Reshaping a minibinder for YodB

The target is YodB, an archaeal HTH-type transcriptional regulator: MMLEKRSSPEGYCPMTEAAKLLGSVWSIVIISYLLDGPKGFNELLKSIPRLNAKTLSRTLKNLQKHGLVRREVVNIQPFAVSYSLTPMAMELAPLLEGLRKWSIKWVKPSQEATAPKQDR

The starting design is a minibinder of 69 residues: SNAFLIRILQQILTILNILFFFYLDRANEAAEAGGDGEHKDEQKKLSKIIADLQKLKDQTEALLKKAQQ

Folding the sequences together gives this model.
């Protein structure tokens, strides 16, 4: 091991935090869509705006690695896979639901149209 | 295990902190842009967003503290 082994100071590092946000935001979004029950890969891909297949595949793999998502082959011909939340992930449901509700409430802030212009 | 739970809670808290500062920066920018009605309405909306984030941060920190005992 020639890489650093020390934990970061308790200080704030914007670039490290931004990198974590990018990796973790899709994780939280995908978990939120799985709160309702198991879903297939294409089902998730179609349900989540702006998510591409490469990002979805990578994120699901990471969630499996951390024990948050279980992947099951549910059919071989045609090939079909189902993703579901583990019991550990379900323990976080109140927080994840709160985040999901927050995101829905505030990510679309335009609830009133701006008054139309009266001039030419 | 507790180790996985702690890691997940830390990741959630990290996301909440990044969002908190993102919207705080926007609130500061709205304050600097001037005091007309549009900027004041934006500041009020951003304050509510930040307050909701703070509540989620508090809940996450409480669970994290409990899991670390």
């Amino acid at each position: 091991m020639m890489l650093e082994k020390r934990s970061s100071p308790e200080g704030y590092c914007p670039m490290t935090e931004a990198a974590k946000l990018l990796g973790s935001v899709w994780s939280i979004v995908i978990i939120s869509y799985l709160l309702d029950g198991p879903k297939g890969f294409n089902e998730l891909l179609k349900s989540i705006p702006r998510l591409n297949a490469k990002t979805l595949s990578r994120t699901l793999k990471n969630l499996q690695k951390h024990g948050l998502v279980r992947r099951e082959v549910v059919n071989i011909q045609p090939f079909a896979v189902s993703y579901s939340l583990t019991p550990m992930a379900m323990e976080l449901a109140p927080l994840l639901e709160g985040l999901r509700k927050w995101s829905i409430k505030w990510v679309k802030p335009s609830q009133e149209a701006t008054a139309p212009k009266q001039d030419r | 295990s507790n180790a996985f739970l702690i890691r997940i809670l830390q990741q959630i808290l990290t996301i909440l902190n990044i969002l908190f500062f993102f919207y705080l920066d926007r609130a500061n920018e709205a304050a600097e842009a001037g005091g007309d009605g549009e900027h004041k309405d934006e500041q009020k909306k951003l304050s509510k967003i930040i307050a909701d984030l703070q509540k989620l941060k508090d809940q996450t920190e409480a669970l994290l503290k409990k899991a670390q005992q």

The site is largely helical. The binder's first helix lies against target H66, L92 and W102, while its second follows the target from L95 to W106. All structures and outcomes here are a computer model's predictions about binding, not measurements.

Each mutant carries one or more swaps in the binder and is compared with the parent, the best design so far.

Problem: Binder D52, in helix 2, rests on target W102, forms a salt bridge with K105 and hydrogen-bonds to W106. What does D52→A do?

Solution: Predicted affinity is lower, and the model finds no reliable binding pose. Alanine can make neither polar interaction, which probably explains the loss.

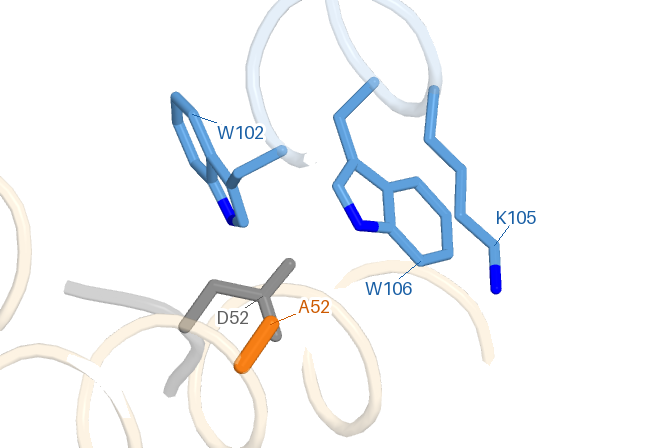
D52→A beside target W102, K105 and W106, with the old side chain gray, the new one orange and target residues blue. Dashes in these pictures mark polar contacts in a single prediction; the text goes by what most predictions agree on, which may be fewer bonds.

Problem: In helix 1, binder L5 and L9 both lean on target L92. How does L5→Q + L9→E fare?

Solution: It scores below the parent and cannot be placed with confidence. Polar side chains are likely poor partners for a leucine, though the two swaps are not tested separately.

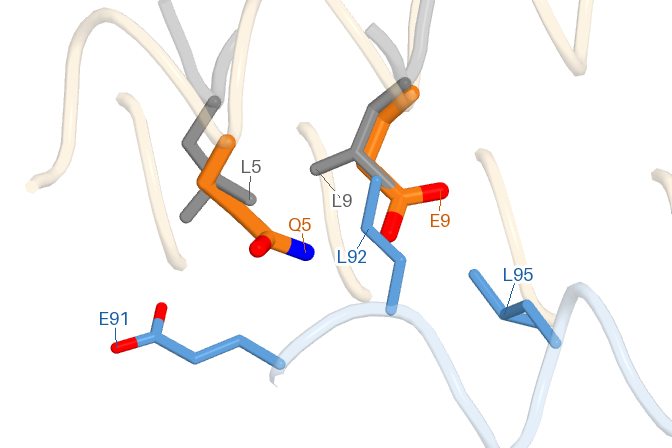
L5→Q + L9→E, laid onto the parent's pose, near target E91, L92 and L95.

Problem: Binder F4 touches target H66, I8 touches L92 and Y23 touches W102, while F21 has no steady partner. What follows from F4→Y + I8→L + F21→L + Y23→R?

Solution: The mutant has lower predicted affinity. No dependable pose emerges, so the contacts cannot say which swap is responsible.

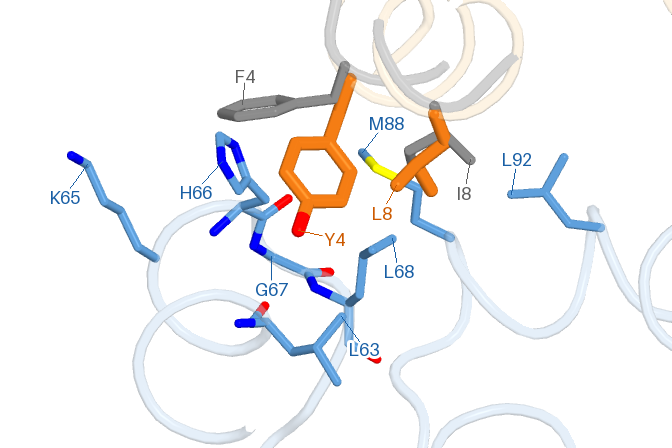
F4→Y + I8→L, overlaid on the parent's pose, near target L63, H66, L68, M88 and L92.

Problem: The ring of binder F4 lies against target H66. What happens with F4→M alone?

Solution: Predicted affinity is higher, and this mutant becomes the parent. M4 keeps the contact with target H66 and adds L68. Its flexible, unbranched chain may reach where a rigid ring cannot.

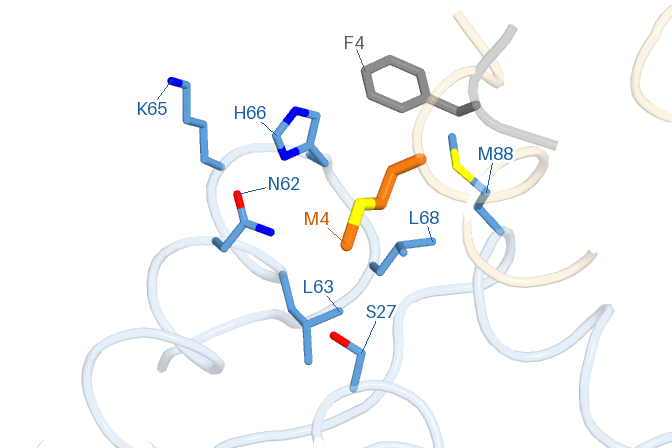
F4→M among target N62, L63, H66 and L68.

Problem: Binder M4 now meets target H66 and L68, and R7 grazes N62. How does M4→V + R7→Q compare?

Solution: It scores below the parent, with no trustworthy pose. Short, branched valine may lack methionine's reach, but the loss of arginine could also matter.

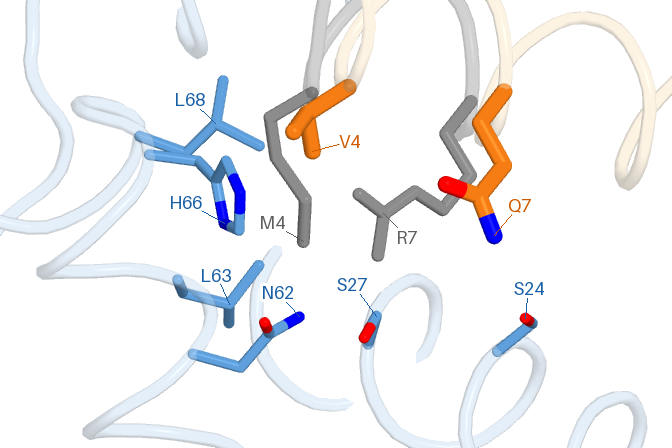
M4→V + R7→Q near target S24, N62, H66 and L68.

Problem: Binder L5 sits on target L92, and K48, in helix 2, lies against W106. What comes of L5→N + K48→E?

Solution: Predicted affinity is far lower, and the binder's placement is uncertain. Putting a polar amide against target L92 is a plausible cause, although the charge at binder position 48 reverses too.

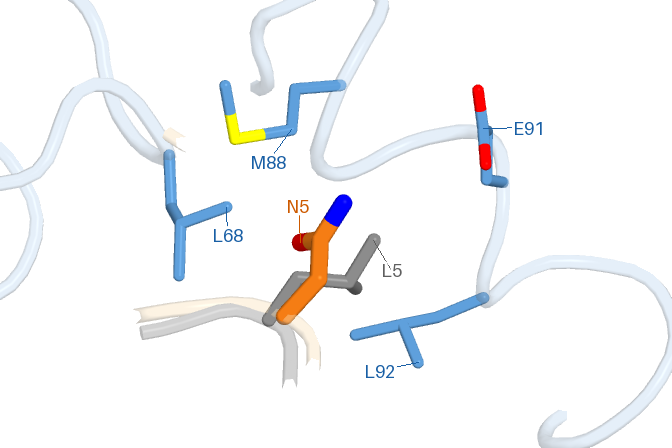
L5→N, set onto the parent's pose, beside target L68, M88, E91 and L92.

Problem: Binder D52 still engages target W102, K105 and W106. What if the swap is D52→S?

Solution: This mutant scores far below the parent and has no convincing pose. Serine can hydrogen-bond but, like alanine, is uncharged, which suggests that the acid facing target K105 matters.

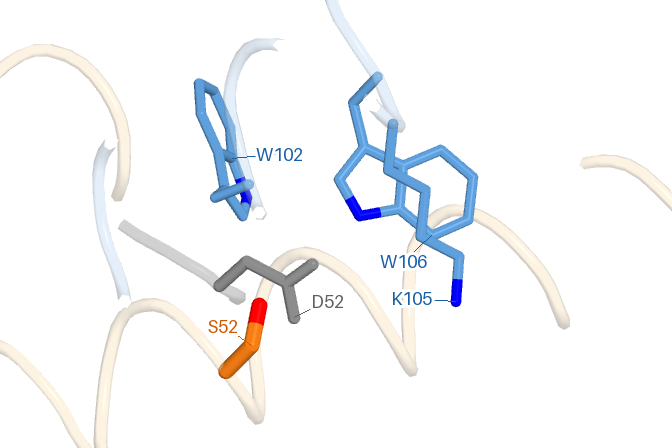
D52→S with target W102, K105 and W106.

Problem: Binder L5 and L9 contact target L92, Y23 contacts W102 and Q59 contacts L95. Where does L5→V + L9→H + Y23→L + Q59→Y land?

Solution: It scores below the parent. The model cannot settle on a pose. Poorer hydrophobic cover for target L92 is one possible reason among several.

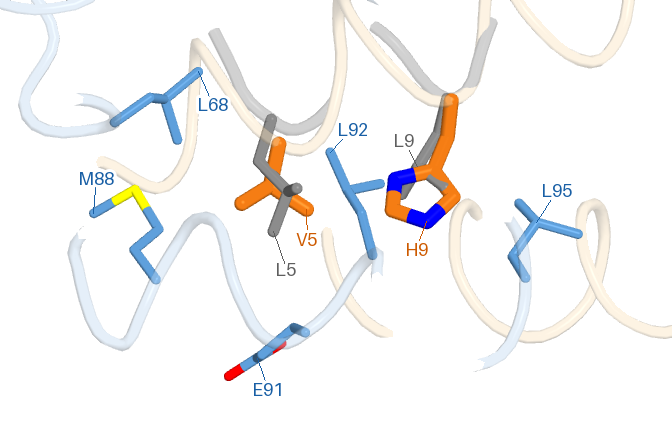
L5→V + L9→H, laid over the parent's pose, near target M88, L92 and L95.

Problem: Binder I8 meets target L92, R26 brushes D119, K45 rests on W106 and L53 on W102. What is the effect of I8→M + R26→K + K45→M + L53→A?

Solution: Predicted affinity is much lower, with no reliable pose. Trimming L53 may leave a gap beside target W102, but no swap can be singled out.

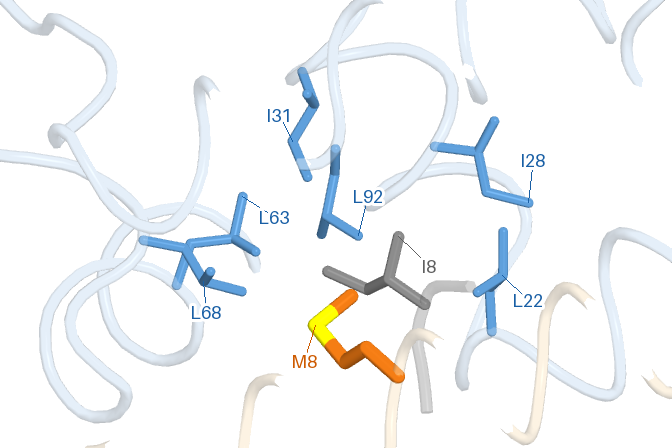
I8→M among target I28, I31, L63, L68 and L92.

Problem: Binder Q59, in helix 2, touches target L95. How does Q59→W turn out?

Solution: The mutant scores below the parent. The binder takes a different pose, in which W59 has no steady target contact. Perhaps the bulky indole does not fit where glutamine lies.

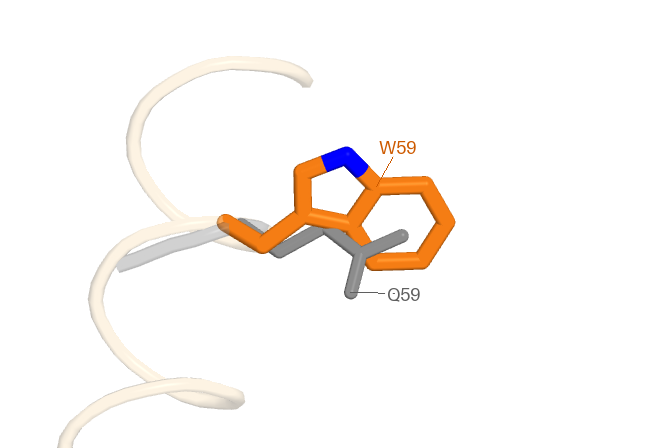
Q59→W, with the old binder laid onto the new pose and no target residue close enough to draw.

Problem: Binder L5 lies against target L92, Q11 against S24 and K48 against W106. What does L5→F + Q11→S + K48→E do?

Solution: Predicted affinity is far higher, and all three swaps pass into the new parent. F5 spans target L68, M88 and L92, S11 hydrogen-bonds to S24, and E48 stays on W106. Binder I8 also gains a contact with target S27. The ring plausibly fills a hydrophobic hollow, though the swaps share the credit. K48→E also accompanied L5→N, so asparagine now looks the likelier cause of that loss.

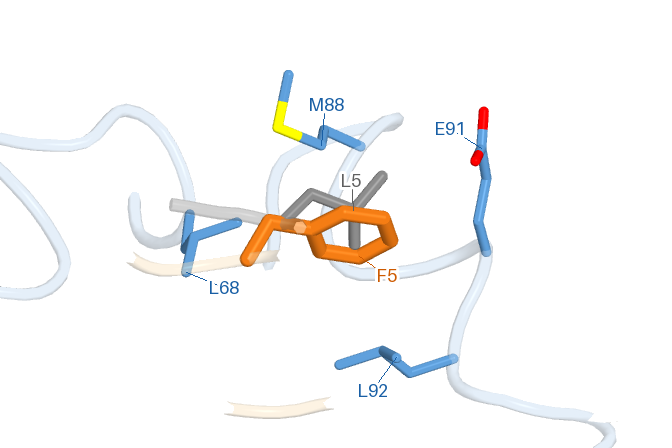
L5→F beside target L68, M88, E91 and L92.

Problem: Binder E29, A30 and K55 make no lasting target contact, whereas D52 engages target W102, K105 and W106. How does E29→K + A30→V + D52→E + K55→T fare?

Solution: It scores above the parent and replaces it. E52 keeps the salt bridge to target K105 and the hydrogen bond to W106, and now rests on W106 instead of W102. Binder E48 also pairs with K105 in this model. The longer acid may suit this spot, but its effect is not isolated.

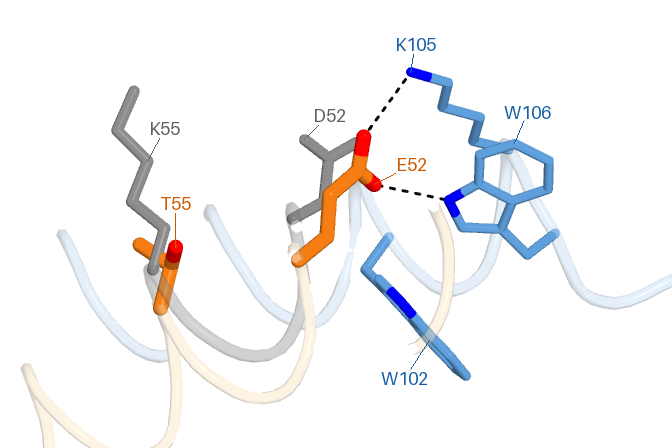
D52→E + K55→T near target W102, K105 and W106.

Problem: Binder N2, in the opening loop, hydrogen-bonds to the backbone of target H66 and touches M88. Binder F5 covers target L68, M88 and L92, I15 meets L21, and E52 holds K105 and W106. What follows from N2→I + F5→I + I15→S + E52→M?

Solution: The result is far lower predicted affinity and no credible pose. An amide, a ring, a hydrophobic side chain and an acid all go at once, so several losses may add up.

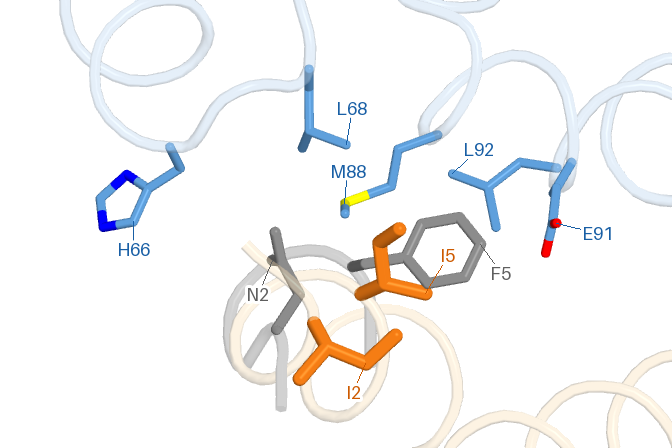
F5→I + N2→I near target H66, L68, M88 and L92.

Problem: In helix 1, binder L13 has no steady target partner and L19 touches target W102. What happens with L13→R + L19→F?

Solution: Predicted affinity is higher, so both swaps are carried forward. F19 lies on target W102, R13 makes no steady contact, and binder L56 picks up target L99. Contact between aromatic rings is a likely benefit, though R13 may contribute indirectly.

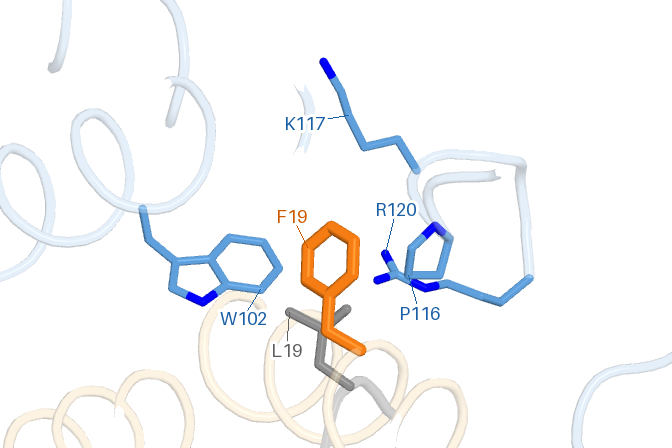
L19→F with target W102, P116, K117 and R120.

Problem: Binder N2 contacts target H66 and M88, I15 contacts L21, and L56 nestles among L95, G98, L99 and W102. How does N2→M + I15→E + L56→W compare?

Solution: It scores far below the parent, and its pose is unresolved. Tryptophan may crowd the target helix, glutamate sets a charge by a leucine, and methionine cannot donate a side-chain hydrogen bond. Any of these could hurt.

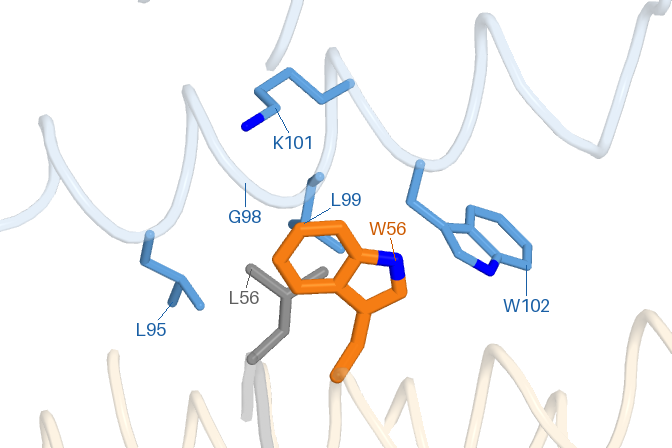
L56→W against target L95, G98, L99 and W102.

Problem: Binder F5 spans target L68, M88 and L92, and F21 touches E4. Binder I49 meets target W102 and W106, and L56 meets L95, G98, L99 and W102. What comes of F5→L + F21→H + I49→L + L56→F?

Solution: Predicted affinity is lower. L5 reaches only target L92 and H21 loses E4, while L49 and F56 keep their predecessors' partners. Binder F19 also parts from target W102, and T60 from L95. Thinner packing at both ends of the site may explain the drop.

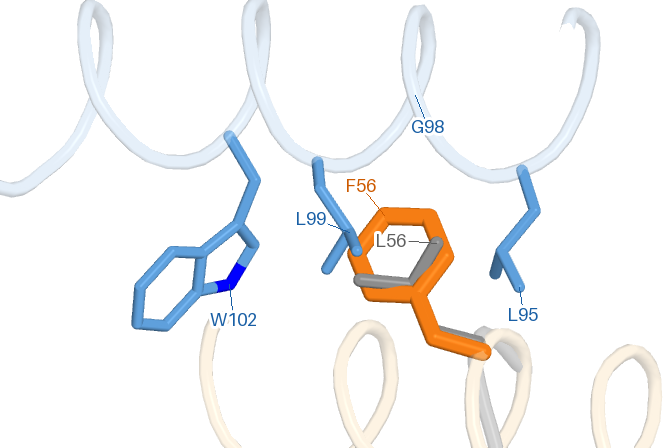
L56→F against target L95, G98, L99 and W102.

Problem: Binder R7 skims target S24, I15 rests on L21, and F22 has no steady partner. Where does R7→N + I15→D + F22→S land?

Solution: The mutant scores below the parent. D15 only grazes target A18, A19 and L22, and N7 and S22 hold no steady contact. Binder I12 and L16 gain target L99, but I8 loses S27. A short acid probably suits the nonpolar surface around target L21 poorly.

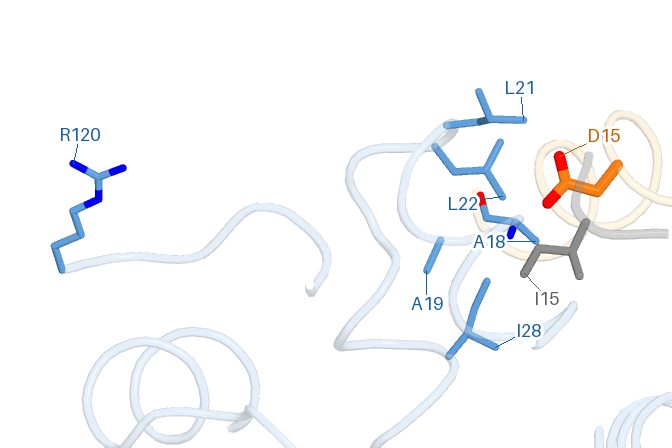
I15→D near target A18, A19, L21 and L22.

Problem: Binder L9 touches target L92, K45 touches W106 and L53 touches W102, while F22 has no regular contact. What does L9→V + F22→Y + K45→Y + L53→Y do?

Solution: Predicted affinity is far lower. Y45 lies against target K105 and K108 and hydrogen-bonds to their backbone, Y53 stays on W102, Y22 finds no partner, and V9 scarcely reaches L92. Binder F5 gains target E91 and L16 gains W102, but Y23 moves from W102 to W106, and N2 lets go of H66 and M88. The new contacts apparently do not repay those lost.

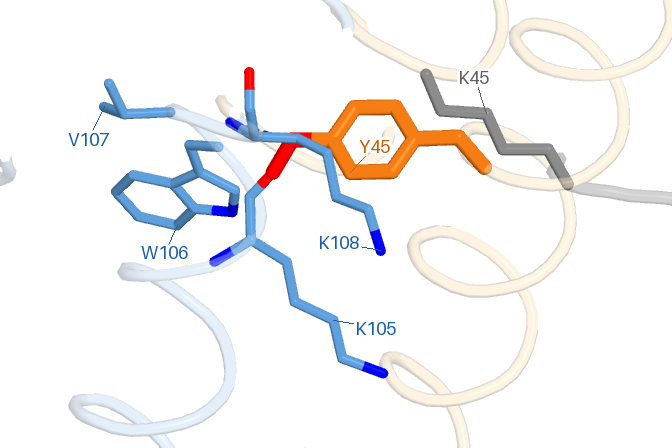
K45→Y beside target K105, W106, V107 and K108.

The best design overall is the parent produced by L13→R + L19→F, and its predicted affinity is far higher than that of the start. It has a confidently modelled interface and carries F4→M + L5→F + Q11→S + L13→R + L19→F + E29→K + A30→V + K48→E + D52→E + K55→T.

Its sequence is: SNAMFIRILQSIRTILNIFFFFYLDRANKVAEAGGDGEHKDEQKKLSEIIAELQTLKDQTEALLKKAQQ

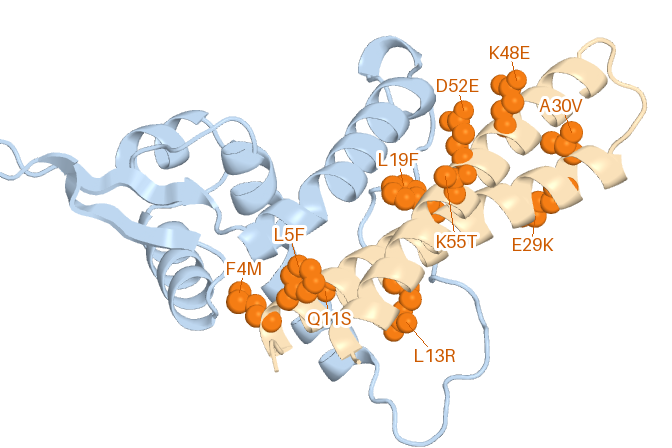
The final complex, with the target pale blue, the binder pale orange and side chains that differ from the start as orange spheres.

What does YodB want from a binder? Early in helix 1, the predictions favor hydrophobic side chains with reach: methionine at position 4 for target H66 and L68, and phenylalanine at 5 for L68, M88 and L92. They also favor keeping leucine at 9 against target L92 and isoleucine at 15 against L21, with binder N2 and S11 supplying hydrogen bonds. Only F4→M is shown to help on its own, since the other gains come from groups of swaps.

At the other end of the site, the predictions favor surrounding target W102 with binder F19, Y23, I49, L53 and L56, and presenting an acid at position 52 to target K105 and W106. They argue against removing that charge or placing tryptophan at 59. On the less direct evidence of combined swaps, they also disfavor polar or smaller side chains at 5, 9 and 15, and aromatic bulk at 53 and 56.